# A nanobody against a calponin-homology domain protein

The target is a calponin-homology (CH) domain-containing protein from Onchocercidae.

Target sequence: MAEITELWRECVRWMIECGILDAKHRVAEADAEIGEFATILRDGVLLCLLCNRLCENCIDIKDLQQRPQMAQFLCCKNICEFLKACKNTFEMNSEDLFDPWDLYRLDDFGKVLRTLSKLSSSPVAKLSGIRFTFQFFIRTEK

Starting nanobody, numbered sequentially rather than by an antibody scheme: EVQLVESGGGVVQPGGSLRLSCVASRITVRNHIMAWYRQTPGNQRDWLATIVTERKSHYADSVKGRFTVSRDNAKNTVYLQMNSLRPEDTALYYCRDKLTGYWGQGTLVTVSS

Predicted starting complex, target first:
Amino acid sequence: MAEITELWRECVRWMIECGILDAKHRVAEADAEIGEFATILRDGVLLCLLCNRLCENCIDIKDLQQRPQMAQFLCCKNICEFLKACKNTFEMNSEDLFDPWDLYRLDDFGKVLRTLSKLSSSPVAKLSGIRFTFQFFIRTEK
Amino acid sequence: EVQLVESGGGVVQPGGSLRLSCVASRITVRNHIMAWYRQTPGNQRDWLATIVTERKSHYADSVKGRFTVSRDNAKNTVYLQMNSLRPEDTALYYCRDKLTGYWGQGTLVTVSS
């Protein structure tokens, strides 16, 4: 059986290959919980930086709130910038994109991971020269 | 298939306490984001509490200080300890895995004298 709990670790490895996370980051440790990974993504900063690593300058750094300190509107602004880039630069369908509350409030972190998986395999992201992608699916009940 | 089975519901007087349990199968609760919700007839399910990590949990304002979420990894079970219960806490209570989106079948809590 695919280990659904291990698939988020593939996302961590991808972000390390993209240079967004240090290989020794806490979320890469064997005893890390998925909630720790979700938490570091909640302010949207790493996601926006990821987009710029996959396609140089796709998000204007002036539009990124680099130190939002978990202020709701600043974090959600960053998340919205990430989602706009996914749609406009990486040409993803709206149905593949999560809602900002899925991440900021953790309403559906599985949907966040599906968006990241789709992003990693997008044609624009593959042009970056990063040869790592990951696949994320949730087993559906019959 | 992921299965979440809630139990521990029942009838209790105002001011009383109950502990709800959610036993999971086909997932390991430590590796998922587990949460409790409740629903009254004709309304959407309301979020109550989420375990984010072993030491970090979040609560809706309406239950903060009265409800405590916890888990027992050895039993693959999530708990909701409900204290100082009020008639407005009467609802069907659900466990949810926020990673997979699966819901339990619910357990009924009735708070009445």
């Amino acid at each position: 059986m695919a280990e659904i709990t291990e698939l988020w670790r593939e996302c961590v490895r991808w972000m390390i290959e993209c240079g967004i996370l240090d290989a020794k980051h806490r979320v890469a440790e064997a005893d890390a919980e998925i909630g720790e990974f979700a938490t570091i993504l909640r302010d949207g900063v790493l996601l926006c930086l990821l987009c710029n690593r996959l396609c140089e300058n796709c998000i204007d750094i002036k539009d990124l709130q680099q130190r939002p300190q978990m202020a709701q509107f600043l974090c959600c602004k960053n998340i919205c910038e990430f989602l706009k880039a996914c749609k406009n630069t990486f040409e993803m369908n709206s149905e593949d994109l999560f809602d900002p509350w899925d991440l900021y409030r953790l309403d559906d972190f599985g949907k966040v991971l599906r968006t990241l998986s789709k992003l990693s395999s997008s044609p624009v992201a593959k042009l970056s020269g990063i040869r790592f992608t990951f696949q994320f699916f949730i087993r559906t009940e019959k | 298939e992921v299965q979440l089975v809630e139990s521990g519901g029942g009838v209790v007087q105002p001011g009383g306490s109950l502990r709800l349990s959610c036993v999971a199968s086909r997932i390991t609760v430590r590796n998922h984001i587990m949460a409790w919700y409740r629903q009254t007839p004709g309304n959407q399910r309301d979020w109550l509490a989420t375990i984010v990590t072993e030491r970090k949990s979040h609560y809706a304002d309406s239950v903060k200080g009265r409800f405590t979420v916890s888990r027992d990894n050895a039993k693959n079970t999530v708990y909701l300890q409900m204290n100082s219960l009020r008639p407005e806490d009467t609802a069907l209570y659900y466990c949810r895995d926020k990673l997979t989106g699966y819901w339990g079948q619910g357990t009924l809590v009735t708070v009445s004298s």

All structures and binding effects described here are computed, and none has been measured.

## 1. L99F

The L99F mutant is predicted to bind worse than the starting design, our baseline. L99, in the nanobody's CDR3, rests against the target's I34. With phenylalanine there is no reliable bound structure to inspect, but the larger, rigid ring may fit poorly where leucine sits.

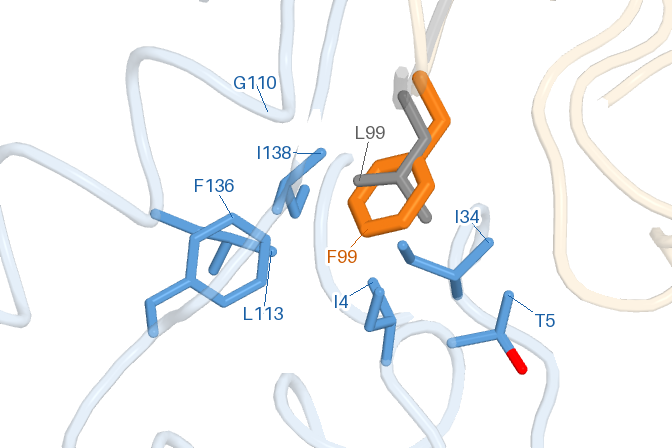
L99F near target I4, I34 and L113, with the old side chain in gray, the new one in orange and target residues in blue. These views use one predicted model apiece and draw its polar contacts as dashes; a bond that most other predictions lack is treated as absent in the text.

## 2. Y102S

Y102S leaves predicted binding about the same. The CDR3 tyrosine only grazes target R139, and serine makes no lasting contact, although nanobody L99 picks up target I4. The ring seems to contribute little, and the baseline stays.

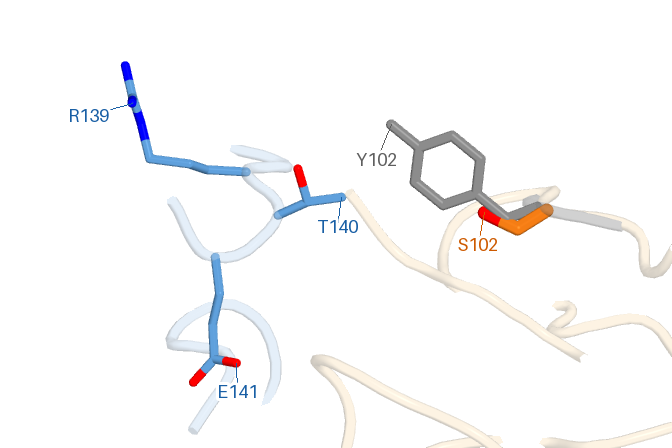
Y102S beside target R139, T140 and E141.

## 3. L99I

With L99I, predicted binding is essentially unchanged. Isoleucine keeps the contact with target I34 and adds F109. Elsewhere, nanobody I33 meets target G35, R96 forms a salt bridge with target D108, and K98 leans on target L106. An aliphatic side chain of the same size appears to serve equally well, but the extra contacts bring no clear gain, so leucine is kept.

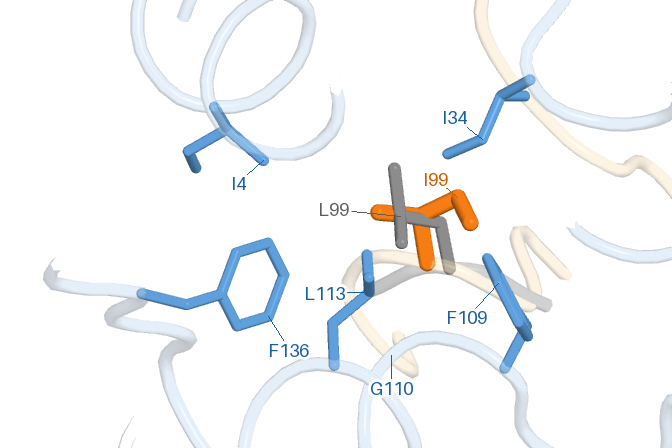
L99I among target I34, F109 and L113.

## 4. K98Y

K98Y is predicted to bind far worse. In the baseline, this CDR3 lysine hydrogen-bonds to the backbone of target L106, lies against D107 and makes a backbone-to-backbone hydrogen bond with F109. The mutant has no dependable pose. A bulky ring plausibly cannot reach into this target loop as the slender, flexible lysine does.

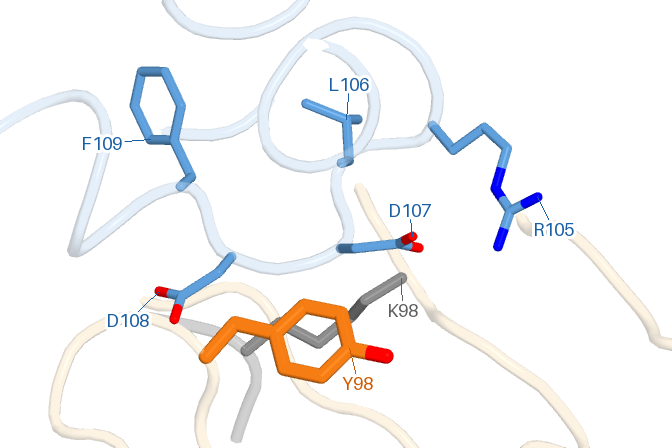
K98Y beside target L106, D107 and F109.

## 5. R30S

Predicted binding holds steady with R30S. The CDR1 arginine hydrogen-bonds to the backbone of target D31 and rests on E33, whereas serine merely brushes E33 and I34. The arginine's hydrogen bond therefore looks dispensable, though without a gain the baseline keeps R30.

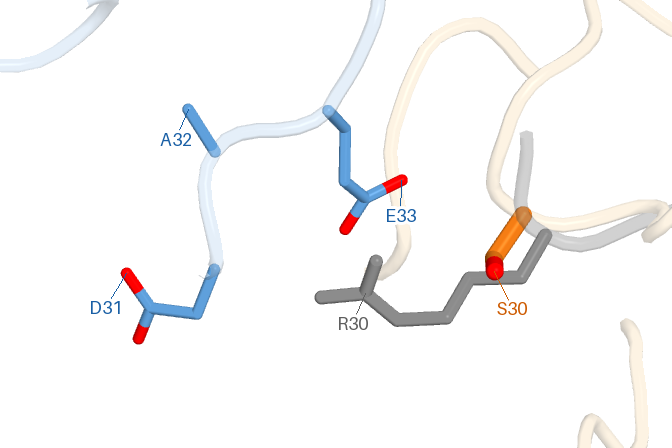
R30S near target D31, A32 and E33.

## 6. L99G

The L99G mutant is predicted to bind far worse. Glycine removes the side chain that covered target I34, and no trustworthy pose emerges. Lost hydrophobic contact and a more flexible CDR3 are both plausible causes. Together with L99F and L99I, this suggests a need for a medium-sized aliphatic residue.

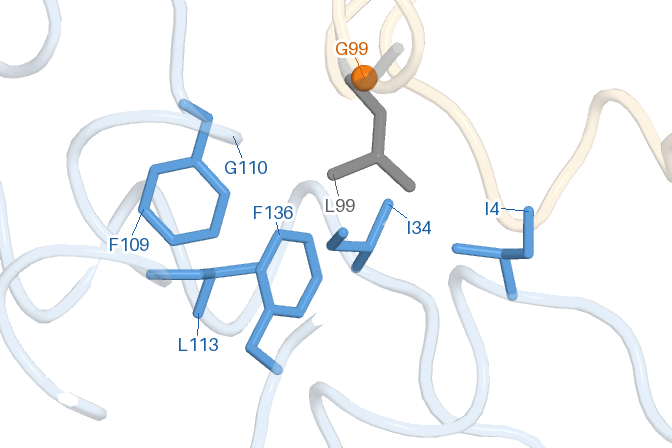
L99G with target I34, F109 and L113 nearby.

## 7. I33Y

I33Y is predicted to bind far worse than the baseline. I33 of CDR1 sits against target F109, a nonpolar pairing, and the tyrosine mutant cannot be placed on the target with confidence. The site may lack room for a longer side chain with a polar tip.

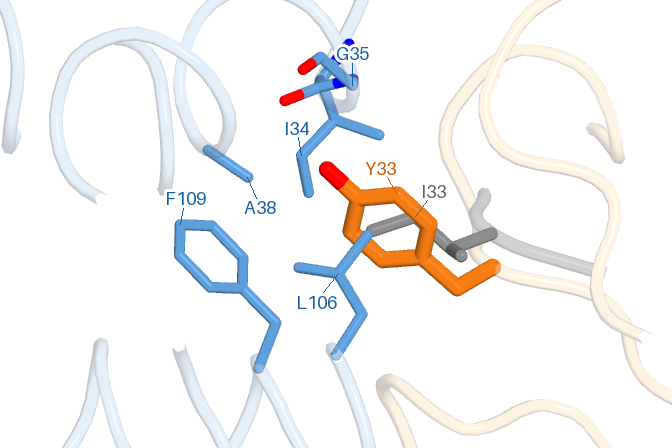
I33Y near target G35, L106 and F109.

## 8. S57T

For S57T, the prediction is worse binding. This CDR2 serine has no persistent contact with the target, yet the mutant's pose is uncertain. The contacts do not explain the result.

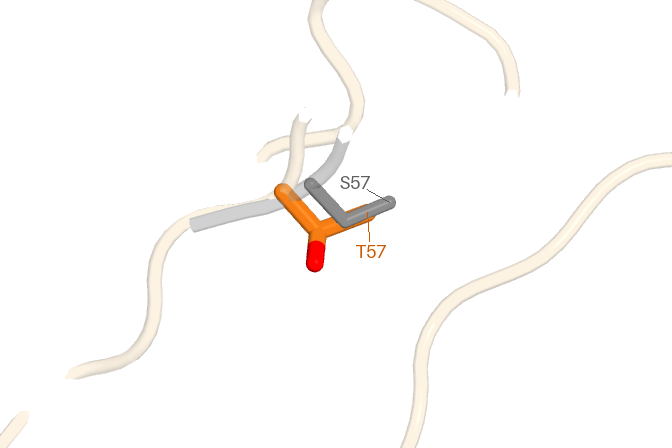
S57T, with no target residue close enough to be drawn.

## 9. V52I

V52I is predicted to bind better and becomes the baseline. Valine in CDR2 touches target G35 and L106, while isoleucine touches only G35. Nanobody L99 gains target I4, and T53 loses G35. These shifts do not clearly explain the gain. One possibility is that the extra carbon better fills the space over G35, a helix residue with no side chain.

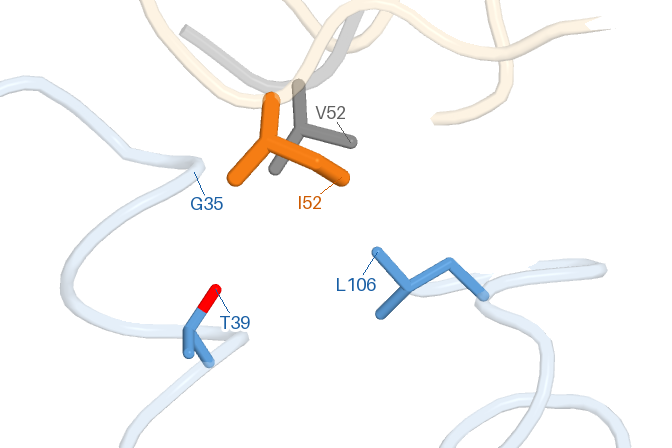
V52I near target G35, T39 and L106.

## 10. R30T

Against the new baseline, R30T is predicted to bind worse. Threonine stays on target E33 and trades the hydrogen bond to D31 for a backbone-to-backbone one with I34. Nanobody N31 gains a hydrogen bond to target W8, and I52 and T53 regain target L106 and G35, respectively. However, nanobody E54 loses its backbone hydrogen bond to target E33, and R96 loses its bond to the backbone of target D107. Since serine was tolerated earlier, this wider rearrangement is a likelier cause than the loss of arginine itself.

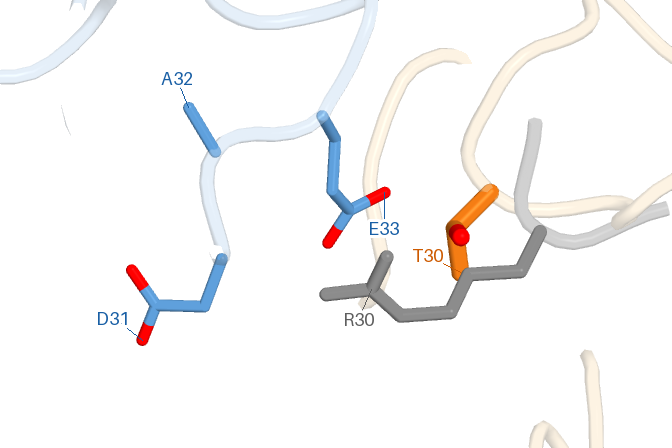
R30T beside target D31, A32 and E33.

## 11. N31R

N31R makes no appreciable difference to predicted binding. The CDR1 asparagine rests on target T5, while arginine forms a salt bridge with E6. The cost of ordering a long side chain and shedding its water may cancel the attraction. N31 stays.

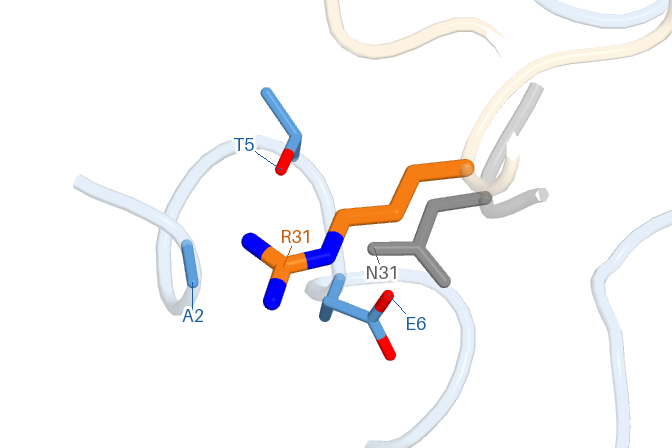
N31R near target A2, T5 and E6.

## 12. K56Q

The K56Q mutant is predicted to bind worse. The CDR2 lysine has no stable target contact, and glutamine only skims target T39. Farther away, nanobody N31 loses target T5 and L99 loses target I4. This hints at a shifted pose, though nothing at position 56 explains why.

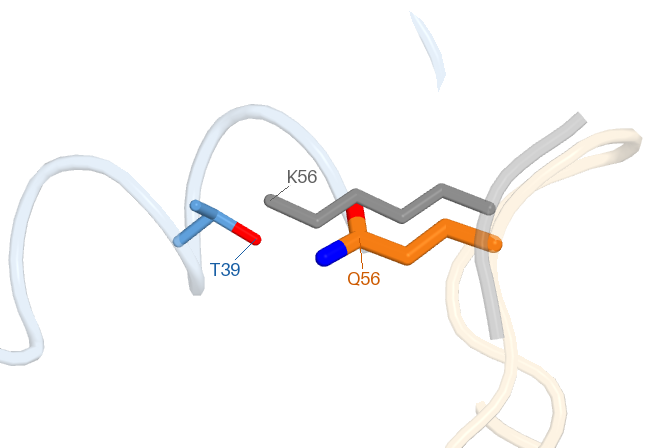
K56Q beside target T39.

## 13. R30K and L99F

Together, R30K and L99F are predicted to bind far worse. Lysine lacks the arginine's hydrogen bond to target D31 and hardly reaches E33. Phenylalanine gives up target I4, keeps I34 and adds F109, G110 and L113, so touching more residues need not mean a better fit. L99F was unfavorable alone on the earlier baseline and probably contributes, but the share due to R30K is unknown.

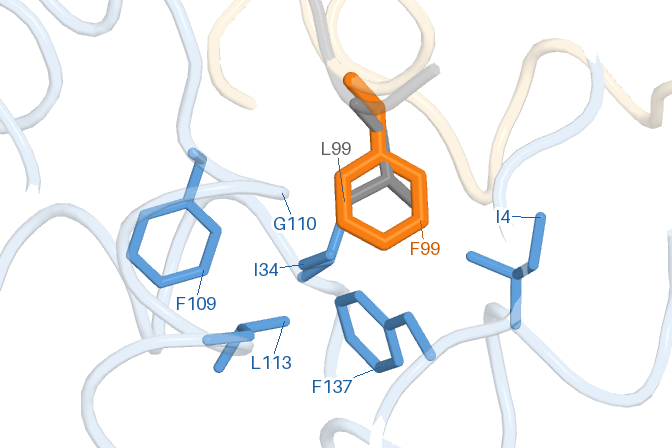
L99F in the double mutant, near target I34, F109, G110 and L113.

## 14. I52L

I52L is predicted to bind about as well as the baseline. Leucine lies over target G35 just as isoleucine does, suggesting that nonpolar volume matters more here than where the side chain branches. I52 is retained.

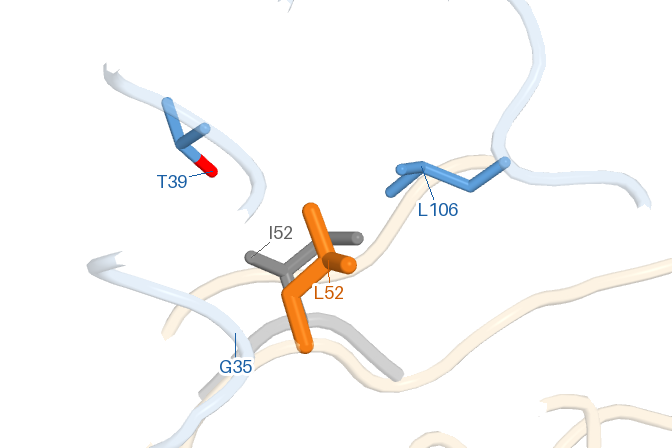
I52L near target G35, T39 and L106.

## 15. I52H

Far worse binding is predicted for I52H. Isoleucine covers target G35, but histidine gives no credible pose. Its flat, polar ring is probably a poor match for a spot that accepts valine, isoleucine and leucine.

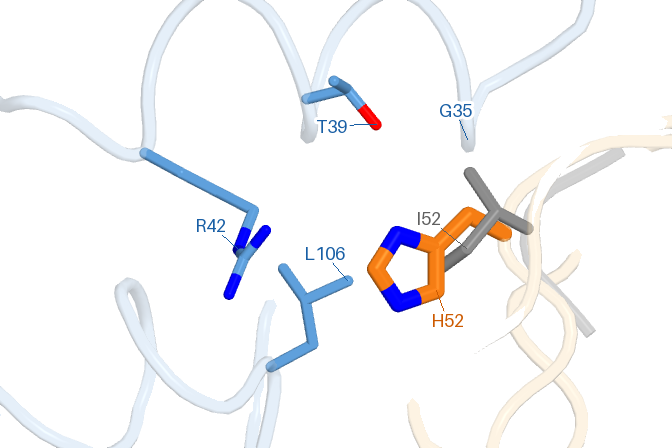
I52H among target G35, T39, R42 and L106.

## 16. H58E

H58E is predicted to bind far better and becomes the baseline. The CDR2 histidine scarcely touches target R42, whereas glutamate forms a salt bridge with it. Nanobody T53 also regains target G35. Placing a negative charge opposite this helix arginine most likely accounts for the gain.

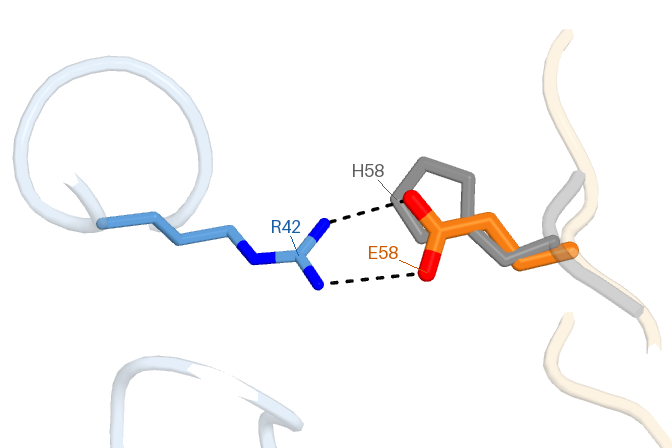
H58E facing target R42.

## 17. K98Q and T100E

The double mutant K98Q and T100E, both in CDR3, is predicted to bind better, and both mutations are kept. Glutamine preserves the lysine's hydrogen bonds with target L106 and F109, adds one to the backbone of D107, and rests on D107 rather than L106. T100 only grazes target I138, whereas glutamate lies against I4, forms a salt bridge with R139 and makes a backbone hydrogen bond to T140.

Elsewhere, framework W47 meets target R105, I52 regains target L106, and L99 forms a backbone-to-backbone hydrogen bond with target G110, while nanobody I33 loses target I34. Both new side chains appear to suit their polar partners, but neither is tested alone, so the credit cannot be divided.

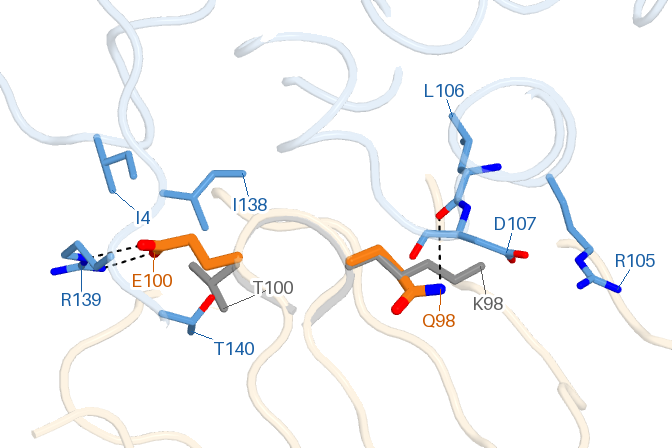
K98Q and T100E near target L106, D107, R139 and T140.

## The best design and what the target favors

The best design carries V52I, H58E, K98Q and T100E. It is predicted to bind far better than the starting nanobody, with a confidently modelled interface.

Final sequence: EVQLVESGGGVVQPGGSLRLSCVASRITVRNHIMAWYRQTPGNQRDWLATIITERKSEYADSVKGRFTVSRDNAKNTVYLQMNSLRPEDTALYYCRDQLEGYWGQGTLVTVSS

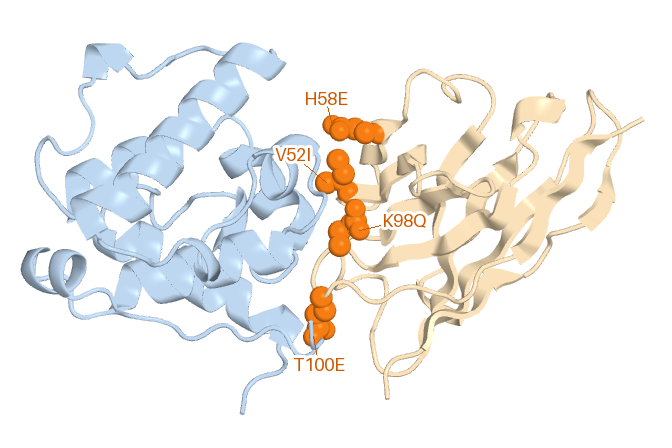
The final complex, with the target in pale blue, the nanobody in pale orange and side chains that differ from the start as orange spheres.

The predictions favor medium-sized aliphatic side chains over the target's I34, G35, L106 and F109. On the nanobody, that means isoleucine at 33, isoleucine or leucine at 52, and leucine or isoleucine at 99.

Around this patch, they favor matched charges and backbone hydrogen bonds. Glutamate at nanobody position 58, opposite target R42, gives the largest predicted gain from a single mutation. A flexible polar residue at 98 suits the target's backbone from L106 to F109, and Q98 is favored in combination with E100, which faces target R139. Nanobody R71 and R96 form salt bridges with target E33 and D108, respectively, although neither is tested by mutation.

The predictions argue against the rings tried at nanobody positions 33, 52, 98 and 99, and against glycine at 99. R30T, K56Q and S57T are also unfavorable, for less clear reasons, whereas R30S, N31R and Y102S are tolerated without benefit.